Researcher: The target is a peptidase inhibitor of family I36 from Rothia.
Target sequence: MKPSKLKALVAGFALATSMLIHAPHAEALGDSSCPNNRVCAWDYRNFETSYLGVHSSKGVFNYRTPYVGNRLNDKISSYSIGHSTGHYKYVMFYEHSYNPAASTGTGNAFYDKNGNRNAEMRRLAHPDGHRNGWEDKVSSFDEAN
Starting binder: MLAEIFKKYGIELYRKIDNKFEKKSDEELKKMSIKDIKNADSVLIVVKGKEAIEEFRKLFDEA

Predicted structure:
């Protein structure tokens, strides 16, 4: 059992006796690292690649990604934005895919800064009032300055 | 200013504090500039619809 992770399976377990007791940490329960100039996305909360023994997909994308693919479309529940080495400091997260020739995406969107992450997209309120916020709503990304 | 534009286009600004997102009020937005938003550490900005996205990108990409 890895002491740096608190999976749903191990919720409520006491930690090793000699280590400082850490309260369950919703943030960064899984590995949230992401390469520079990329967006990392998971179909589970908390950057997890599995849940209740069911393996899930993790994706690593360019800042400009017209479609996240069928595996992750309408499933993304957490994300991590790698640091930018160029001019684009932000990523737009769009509800719909877009044509690669388009200048920008369409539909509802939100915007986050490179280096930021979100372990629980369900907590970000969605304009349409969805109970789980932006969880399972993102289909594409675009770079922004 | 930002508060008027955000209200007109339904743009919302949230700040991440620990594991919570706190929505900025109209009064707080009246005191902020685009530069303040870009310099903040943990900020999410929610835009609703095509017009809001286009207006938001003008504000942030050009600032």
């Amino acid at each position: 059992m890895k002491p740096s992770k608190l999976k749903a399976l191990v919720a409520g377990f006491a930690l090793a006796t000699s280590m400082l007791i850490h309260a369950p940490h919703a943030e960064a329960l899984g590995d949230s690292s992401c390469p520079n100039n990329r967006v990392c996305a998971w179909d589970y909360r908390n950057f997890e690649t599995s849940y209740l023994g069911v393996h899930s997909s993790k994706g690593v994308f360019n800042y400009r990604t017209p479609y996240v693919g069928n595996r992750l479309n309408d499933k993304i529940s957490s994300y991590s934005i790698g640091h930018s080495t160029g001019h684009y400091k932000y990523v737009m997260f769009y509800e719909h895919s877009y044509n690669p020739a388009a200048s920008t995406g369409t539909g509802n969107a939100f915007y986050d800064k490179n280096g930021n992450r979100n372990a629980e997209m369900r907590r970000l309120a969605h304009p349409d009032g969805h109970r789980n916020g932006w969880e399972d709503k993102v289909s594409s990304f675009d770079e922004a300055n | 200013m930002l508060a008027e534009i955000f209200k007109k286009y339904g743009i919302e600004l949230y700040r991440k504090i620990d594991n919570k997102f706190e929505k900025k009020s109209d009064e707080e937005l009246k005191k902020m500039s685009i530069k303040d938003i870009k310099n903040a550490d943990s900020v999410l900005i929610v835009v609703k619809g095509k017009e809001a996205i286009e207006e938001f990108r003008k504000l942030f990409d050009e600032a």

Modeller: All the structures and binding outcomes here are computed predictions, not laboratory measurements.

Researcher: The first trial makes Val46Ile and Phe60Tyr in the binder. Val46, on the third strand, rests against target Pro127, and Phe60, on the last helix, against target Tyr111. What happens?

Modeller: Computed binding goes down, and the variant cannot be placed reliably on the target. The extra methyl group or the new hydroxyl may fit poorly, but their effects cannot be separated.

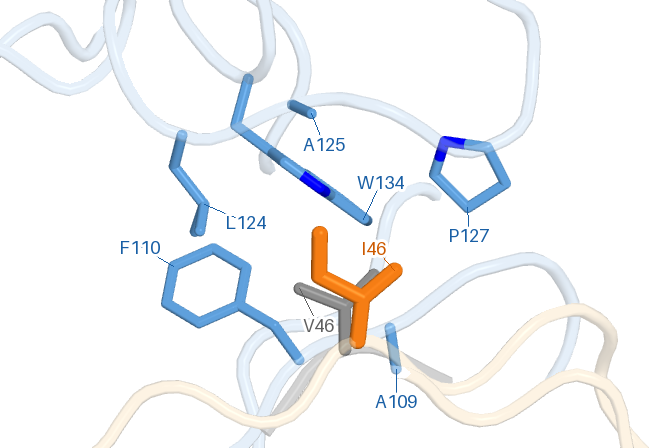
Val46Ile overlaid on the earlier pose, with the old side chain gray, the new one orange and target residues, including Phe110, Pro127 and Trp134, blue. Here and below, any dashes link polar atoms that lie close in one sampled model; only those that persist from model to model count as bonds in the text.

Researcher: What about Ala40Lys and Asp41Val, in a binder loop? Ala40's backbone hydrogen-bonds to target Lys113, while Asp41 grazes target Lys113 and Asn116.

Modeller: This variant is predicted to bind worse, and its position is uncertain. Adding a positive charge and removing a negative one beside a target lysine could be unfavorable.

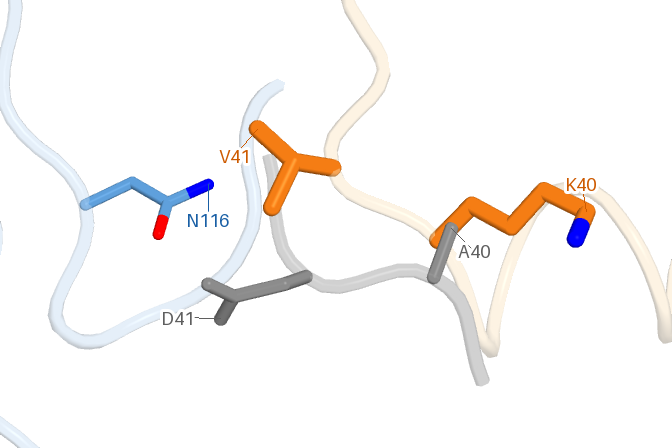
Asp41Val and Ala40Lys with target Asn116.

Researcher: And Tyr14Phe, Lys38Arg and Lys48Arg? Tyr14, on the first strand, touches target Leu124 and Ala125. Helical Lys38 leans on target Tyr90, its backbone bonding to target Tyr90 and Lys113. Loop residue Lys48 meets target Pro127.

Modeller: Computed binding drops, so the starting binder remains the best design so far. The edits are all conservative, and there are no dependable new contacts to explain the loss.

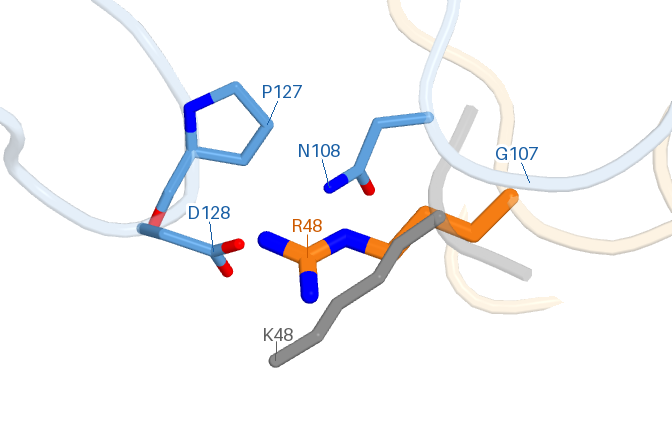
Lys48Arg with target Asn108, Pro127 and Asp128.

Researcher: Next come Lys20Asp and Val47Phe. Lys20, on the second strand, has no lasting contact, and Val47, on the third, pairs its backbone with that of target Ala109.

Modeller: This design is predicted to bind better and becomes the best design so far. Phe47 keeps the backbone bond and packs against target Met92, Ala109 and Tyr111, while Asp20 brushes target Arg123. Binder Val46 gains contact with target Phe110 and Trp134, though binder Lys38 loses its packing and binder Arg57 its bonds to target Asp142 and Glu143. The ring plausibly covers a hydrophobic patch beyond valine's reach, but the charge reversal near an arginine may also help.

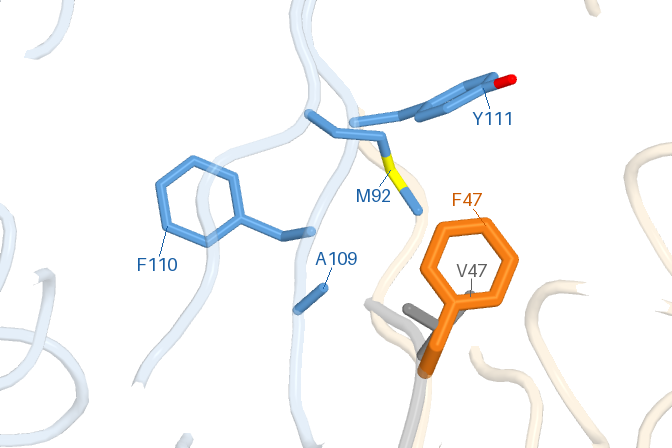
Val47Phe with target Met92, Ala109, Phe110 and Tyr111.

Researcher: From there, what do Phe21Met, Lys38Met and Phe47His do? Phe21, on the second strand, lies against target Asn118, Arg123 and Leu124. Lys38's backbone bonds to target Tyr90, and Phe47 covers that hydrophobic patch.

Modeller: Computed binding falls sharply, leaving no trustworthy arrangement. Histidine may be too polar for the patch, and methionine lacks Phe21's flat face.

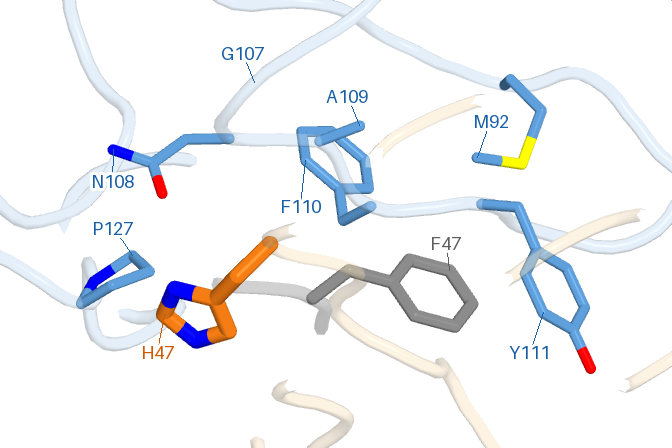
Phe47His with target Met92, Ala109 and Tyr111.

Researcher: How about Phe21Leu, Ile45Met and Phe56Tyr? Phe21 has those same partners. Ile45, on the third strand, and Phe56, on the last helix, both touch target Tyr111, and Ile45 also pairs with its backbone.

Modeller: The variant is predicted to bind far worse, and how it sits is unclear. A lost ring, a more flexible strand residue or a hydroxyl among nonpolar groups could each disturb packing.

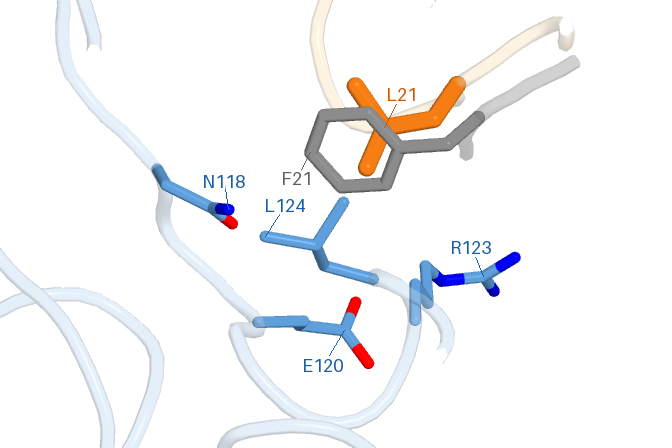
Phe21Leu with target Asn118, Arg123 and Leu124.

Researcher: Suppose Phe21Leu comes with Phe60Leu and Asp61Glu instead. On the last helix, Phe60 now touches target Tyr90 and Tyr111, while Asp61 has no regular partner.

Modeller: Computed binding goes down steeply, again without a reliable placement. Leucine is hydrophobic but may not replace the surface of either ring. Neither trial isolates Phe21Leu.

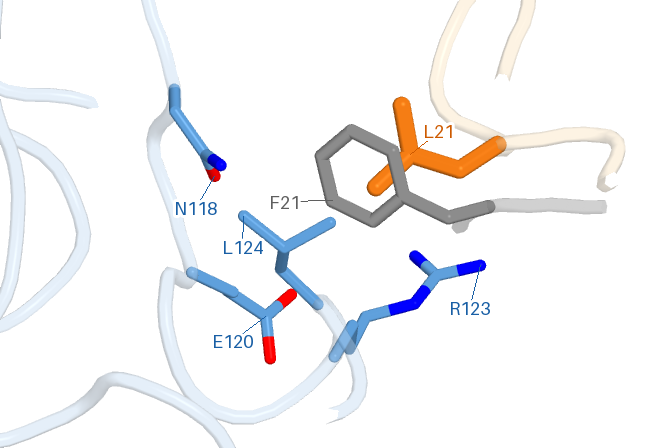
Phe21Leu with target Asn118, Glu120, Arg123 and Leu124.

Researcher: What of Lys38Gly, Phe47Trp and Phe56Trp? Lys38 has its backbone bond to target Tyr90, and both phenylalanines contact target Tyr111.

Modeller: They are predicted to make binding much worse, and the new contacts are uncertain. Two tryptophans might crowd each other, and glycine might loosen its helix.

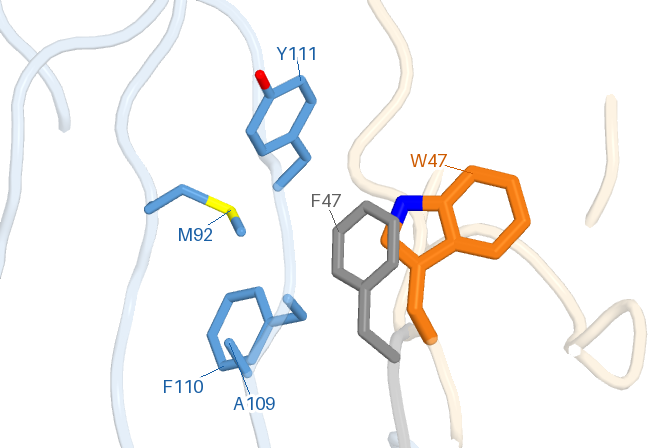
Phe47Trp overlaid on the earlier pose, with target Met92, Ala109, Phe110 and Tyr111.

Researcher: And Tyr14Glu, Arg57Leu and Phe60Asn? Tyr14 rests on target Leu124 and Ala125, helical Arg57 skims target Tyr94, Thr104 and Ala144, and Phe60 meets target Tyr90 and Tyr111.

Modeller: There is a large drop in computed binding, with no settled pose. Swapping two packed rings for smaller polar groups probably sacrifices hydrophobic contact.

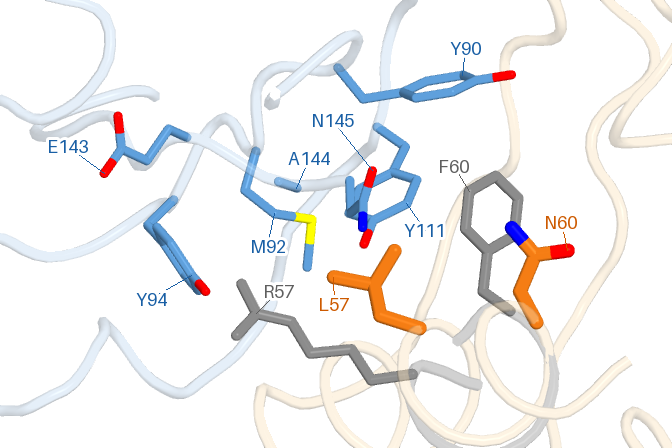
Phe60Asn and Arg57Leu overlaid on the earlier pose, with target Tyr90, Tyr94 and Tyr111.

Researcher: Another trial combines Phe21Val, Leu44Ile and Phe47Val. Leu44, on the third strand, touches target Phe110, Asp112 and Leu124. Phe21 shares that leucine, and Phe47 covers the patch around target Met92.

Modeller: This one is predicted to bind far worse and cannot be positioned with confidence. Valine suits a strand, but is probably too short to stand in for these rings.

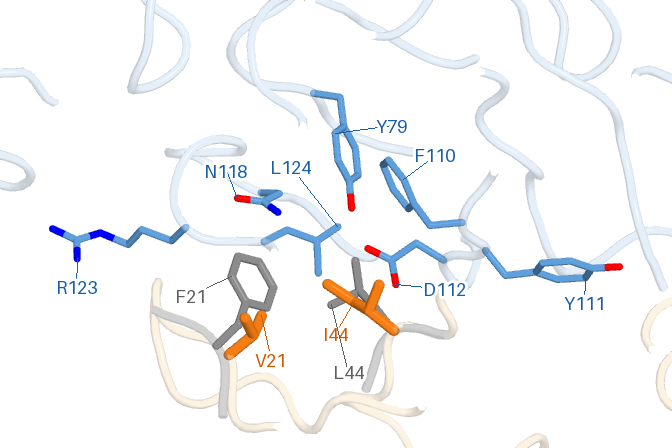
Leu44Ile and Phe21Val with target Phe110, Asp112, Arg123 and Leu124.

Researcher: What happens with Asn19Asp and Arg57Lys? Loop residue Asn19 lightly touches target Ala119, Glu120 and Arg123, and Arg57 has its glancing contacts around target Tyr94.

Modeller: Computed binding goes down. Asp19's backbone bonds to target Arg123, but its charge lies near target Glu120, so repulsion may outweigh that gain. Lys57 makes no sustained contact. The best design so far still carries only Lys20Asp and Val47Phe.

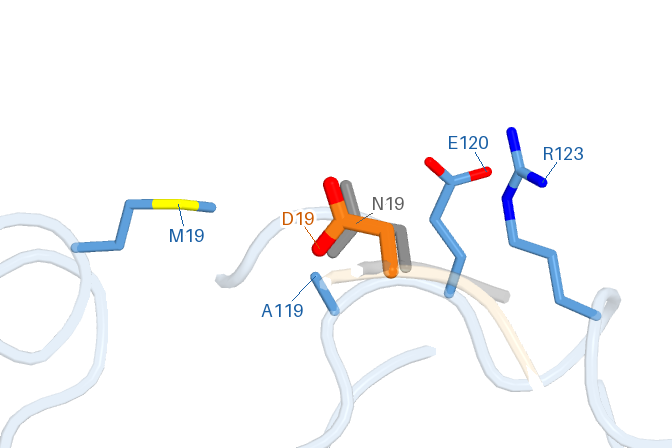
Asn19Asp with target Ala119, Glu120 and Arg123.

Researcher: How do Ser33Thr, Asn39Asp and Leu44Ile fare? Loop residue Ser33 has no stable contact, helical Asn39 grazes target Lys113, and Leu44 meets target Phe110, Asp112 and Leu124.

Modeller: Computed binding goes up, and all three are carried forward. Ile44 keeps the same partners, while Thr33 and Asp39 have no consistent ones, so the contacts don't explain the gain. Leu44Ile is at least tolerated here, which suggests the valines were behind the earlier loss.

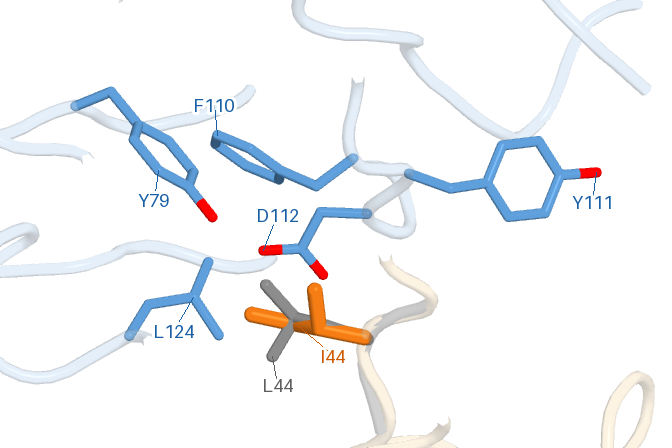
Leu44Ile with target Phe110, Asp112 and Leu124.

Researcher: Then Ser42Asp and Ile45Val? Ser42, in a loop, has no regular target partner. Ile45 both packs against target Tyr111 and pairs with its backbone.

Modeller: The result is predicted to bind better, making it the best design so far. Val45 keeps the backbone bond without the packing, Asp42 makes no lasting contact, and binder Asp20 settles against target Arg123. Backbone pairing may matter more than bulk at position 45, but the source of the gain is unclear.

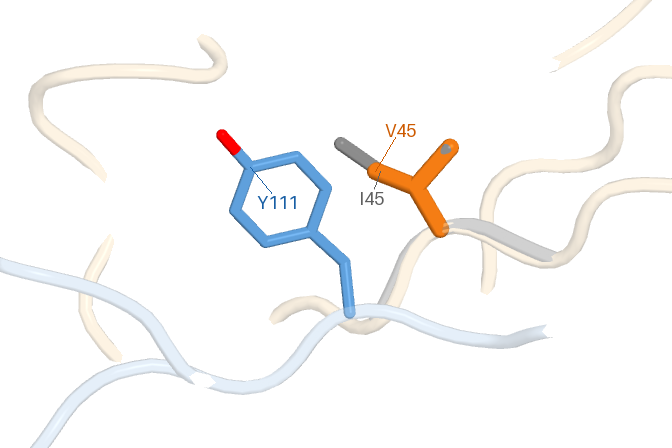
Ile45Val with target Tyr111.

Researcher: What about Asn19Gly, Val45Glu and Lys50Gly? Asn19 skims target Ala119, Glu120 and Arg123, Val45 pairs with target Tyr111, and Lys50, on the last helix, rests on target Thr106.

Modeller: Computed binding goes down a long way. Glu45 keeps the backbone bond, while Gly19 only brushes target Arg123, and Gly50 target Gly107. Binder Lys16 loses its bond to target Arg117, and packing is lost between binder Asp20 and target Arg123 and between binder Phe47 and target Phe110. Glutamate may suit the strand poorly, and the glycines may make the binder too flexible.

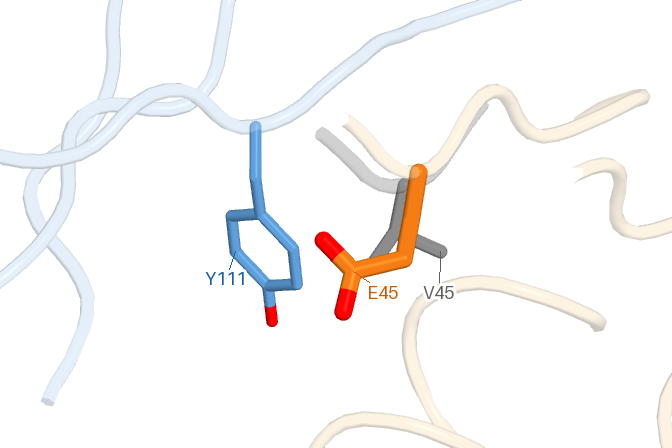
Val45Glu with target Tyr111.

Researcher: And Lys16Leu, Asn19Ala and Asp39Glu? Lys16, on the first strand, forms a salt bridge with target Asp112 and bonds to the backbone of target Arg117. Asn19 has its light contacts, and Asp39 now grazes target Lys113.

Modeller: This variant is predicted to bind much worse. The binder shifts, Leu16 has no steady partner, and binder Asp20 stops packing against target Arg123. Ala19's backbone bonds to that arginine, and Glu39 still grazes target Lys113. A likely cause is that leucine can make neither of Lys16's polar bonds.

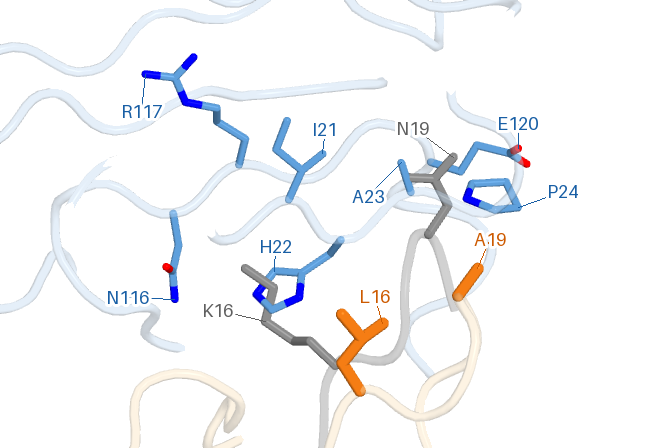
Lys16Leu and Asn19Ala with target Asn116, Arg117 and Glu120.

Researcher: What do Lys16Asn, Asp20Gln and Phe47Trp give? Lys16 holds target Asp112 and Arg117, Asp20 lies against target Arg123, and Phe47 covers target Met92, Ala109, Phe110 and Tyr111.

Modeller: Computed binding falls heavily. Asn16 only just reaches target Arg117, and Gln20 target Arg123. Trp47 keeps the backbone bond but packs only against target Met92 and Tyr111. New bonds from binder Asn19 to target Asn118 and Ala119 do not compensate. The lost charges and a poorer ring fit may both contribute.

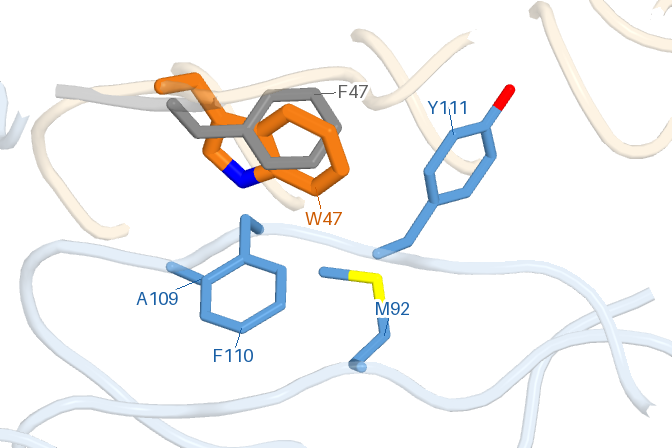
Phe47Trp with target Met92, Ala109, Phe110 and Tyr111.

Researcher: Which design is best overall?

Modeller: The one carrying Lys20Asp, Ser33Thr, Asn39Asp, Ser42Asp, Leu44Ile, Ile45Val and Val47Phe. It is predicted to bind far better than the start, with a confidently modelled interface.
Final binder: MLAEIFKKYGIELYRKIDNDFEKKSDEELKKMTIKDIKDADDVIVVFKGKEAIEEFRKLFDEA

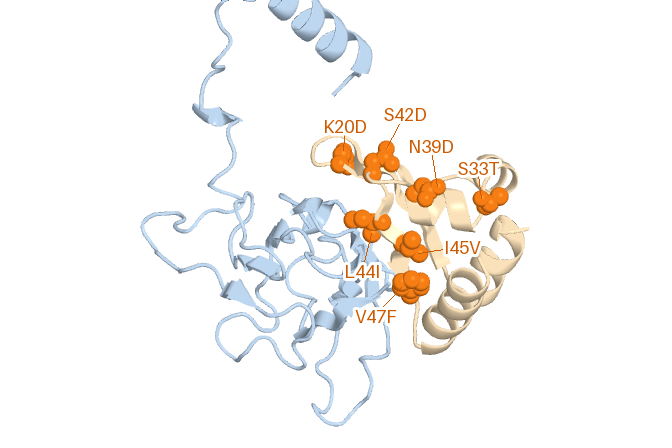
The final complex, with the target pale blue, the binder pale orange and side chains that differ from the start as orange spheres.

Researcher: So what does this target want from a binder?

Modeller: The predictions favor a strand that pairs with the backbone of target Ala109 and Tyr111, through binder Phe47 and Val45. They favor phenylalanine at position 47 over the patch around target Met92, with branched hydrophobic residues beside it: binder Ile44 and Val46 both meet target Phe110 and Leu124.

Aromatic rings flank that strand, with binder Tyr14 and Phe21 around target Leu124, binder Phe56 on target Tyr111, and binder Phe60 on target Tyr90. Complementary charges complete the interface, as binder Lys16, Asp20 and Asp41 face target Asp112, Arg123 and Lys113, respectively.

The predictions disfavor designs that shrink those rings or make them more polar, put tryptophan at binder position 47, remove binder Lys16, introduce glycines, or place an acid at binder position 45 or beside target Glu120. Since every trial combines edits, each preference for a single position remains an inference.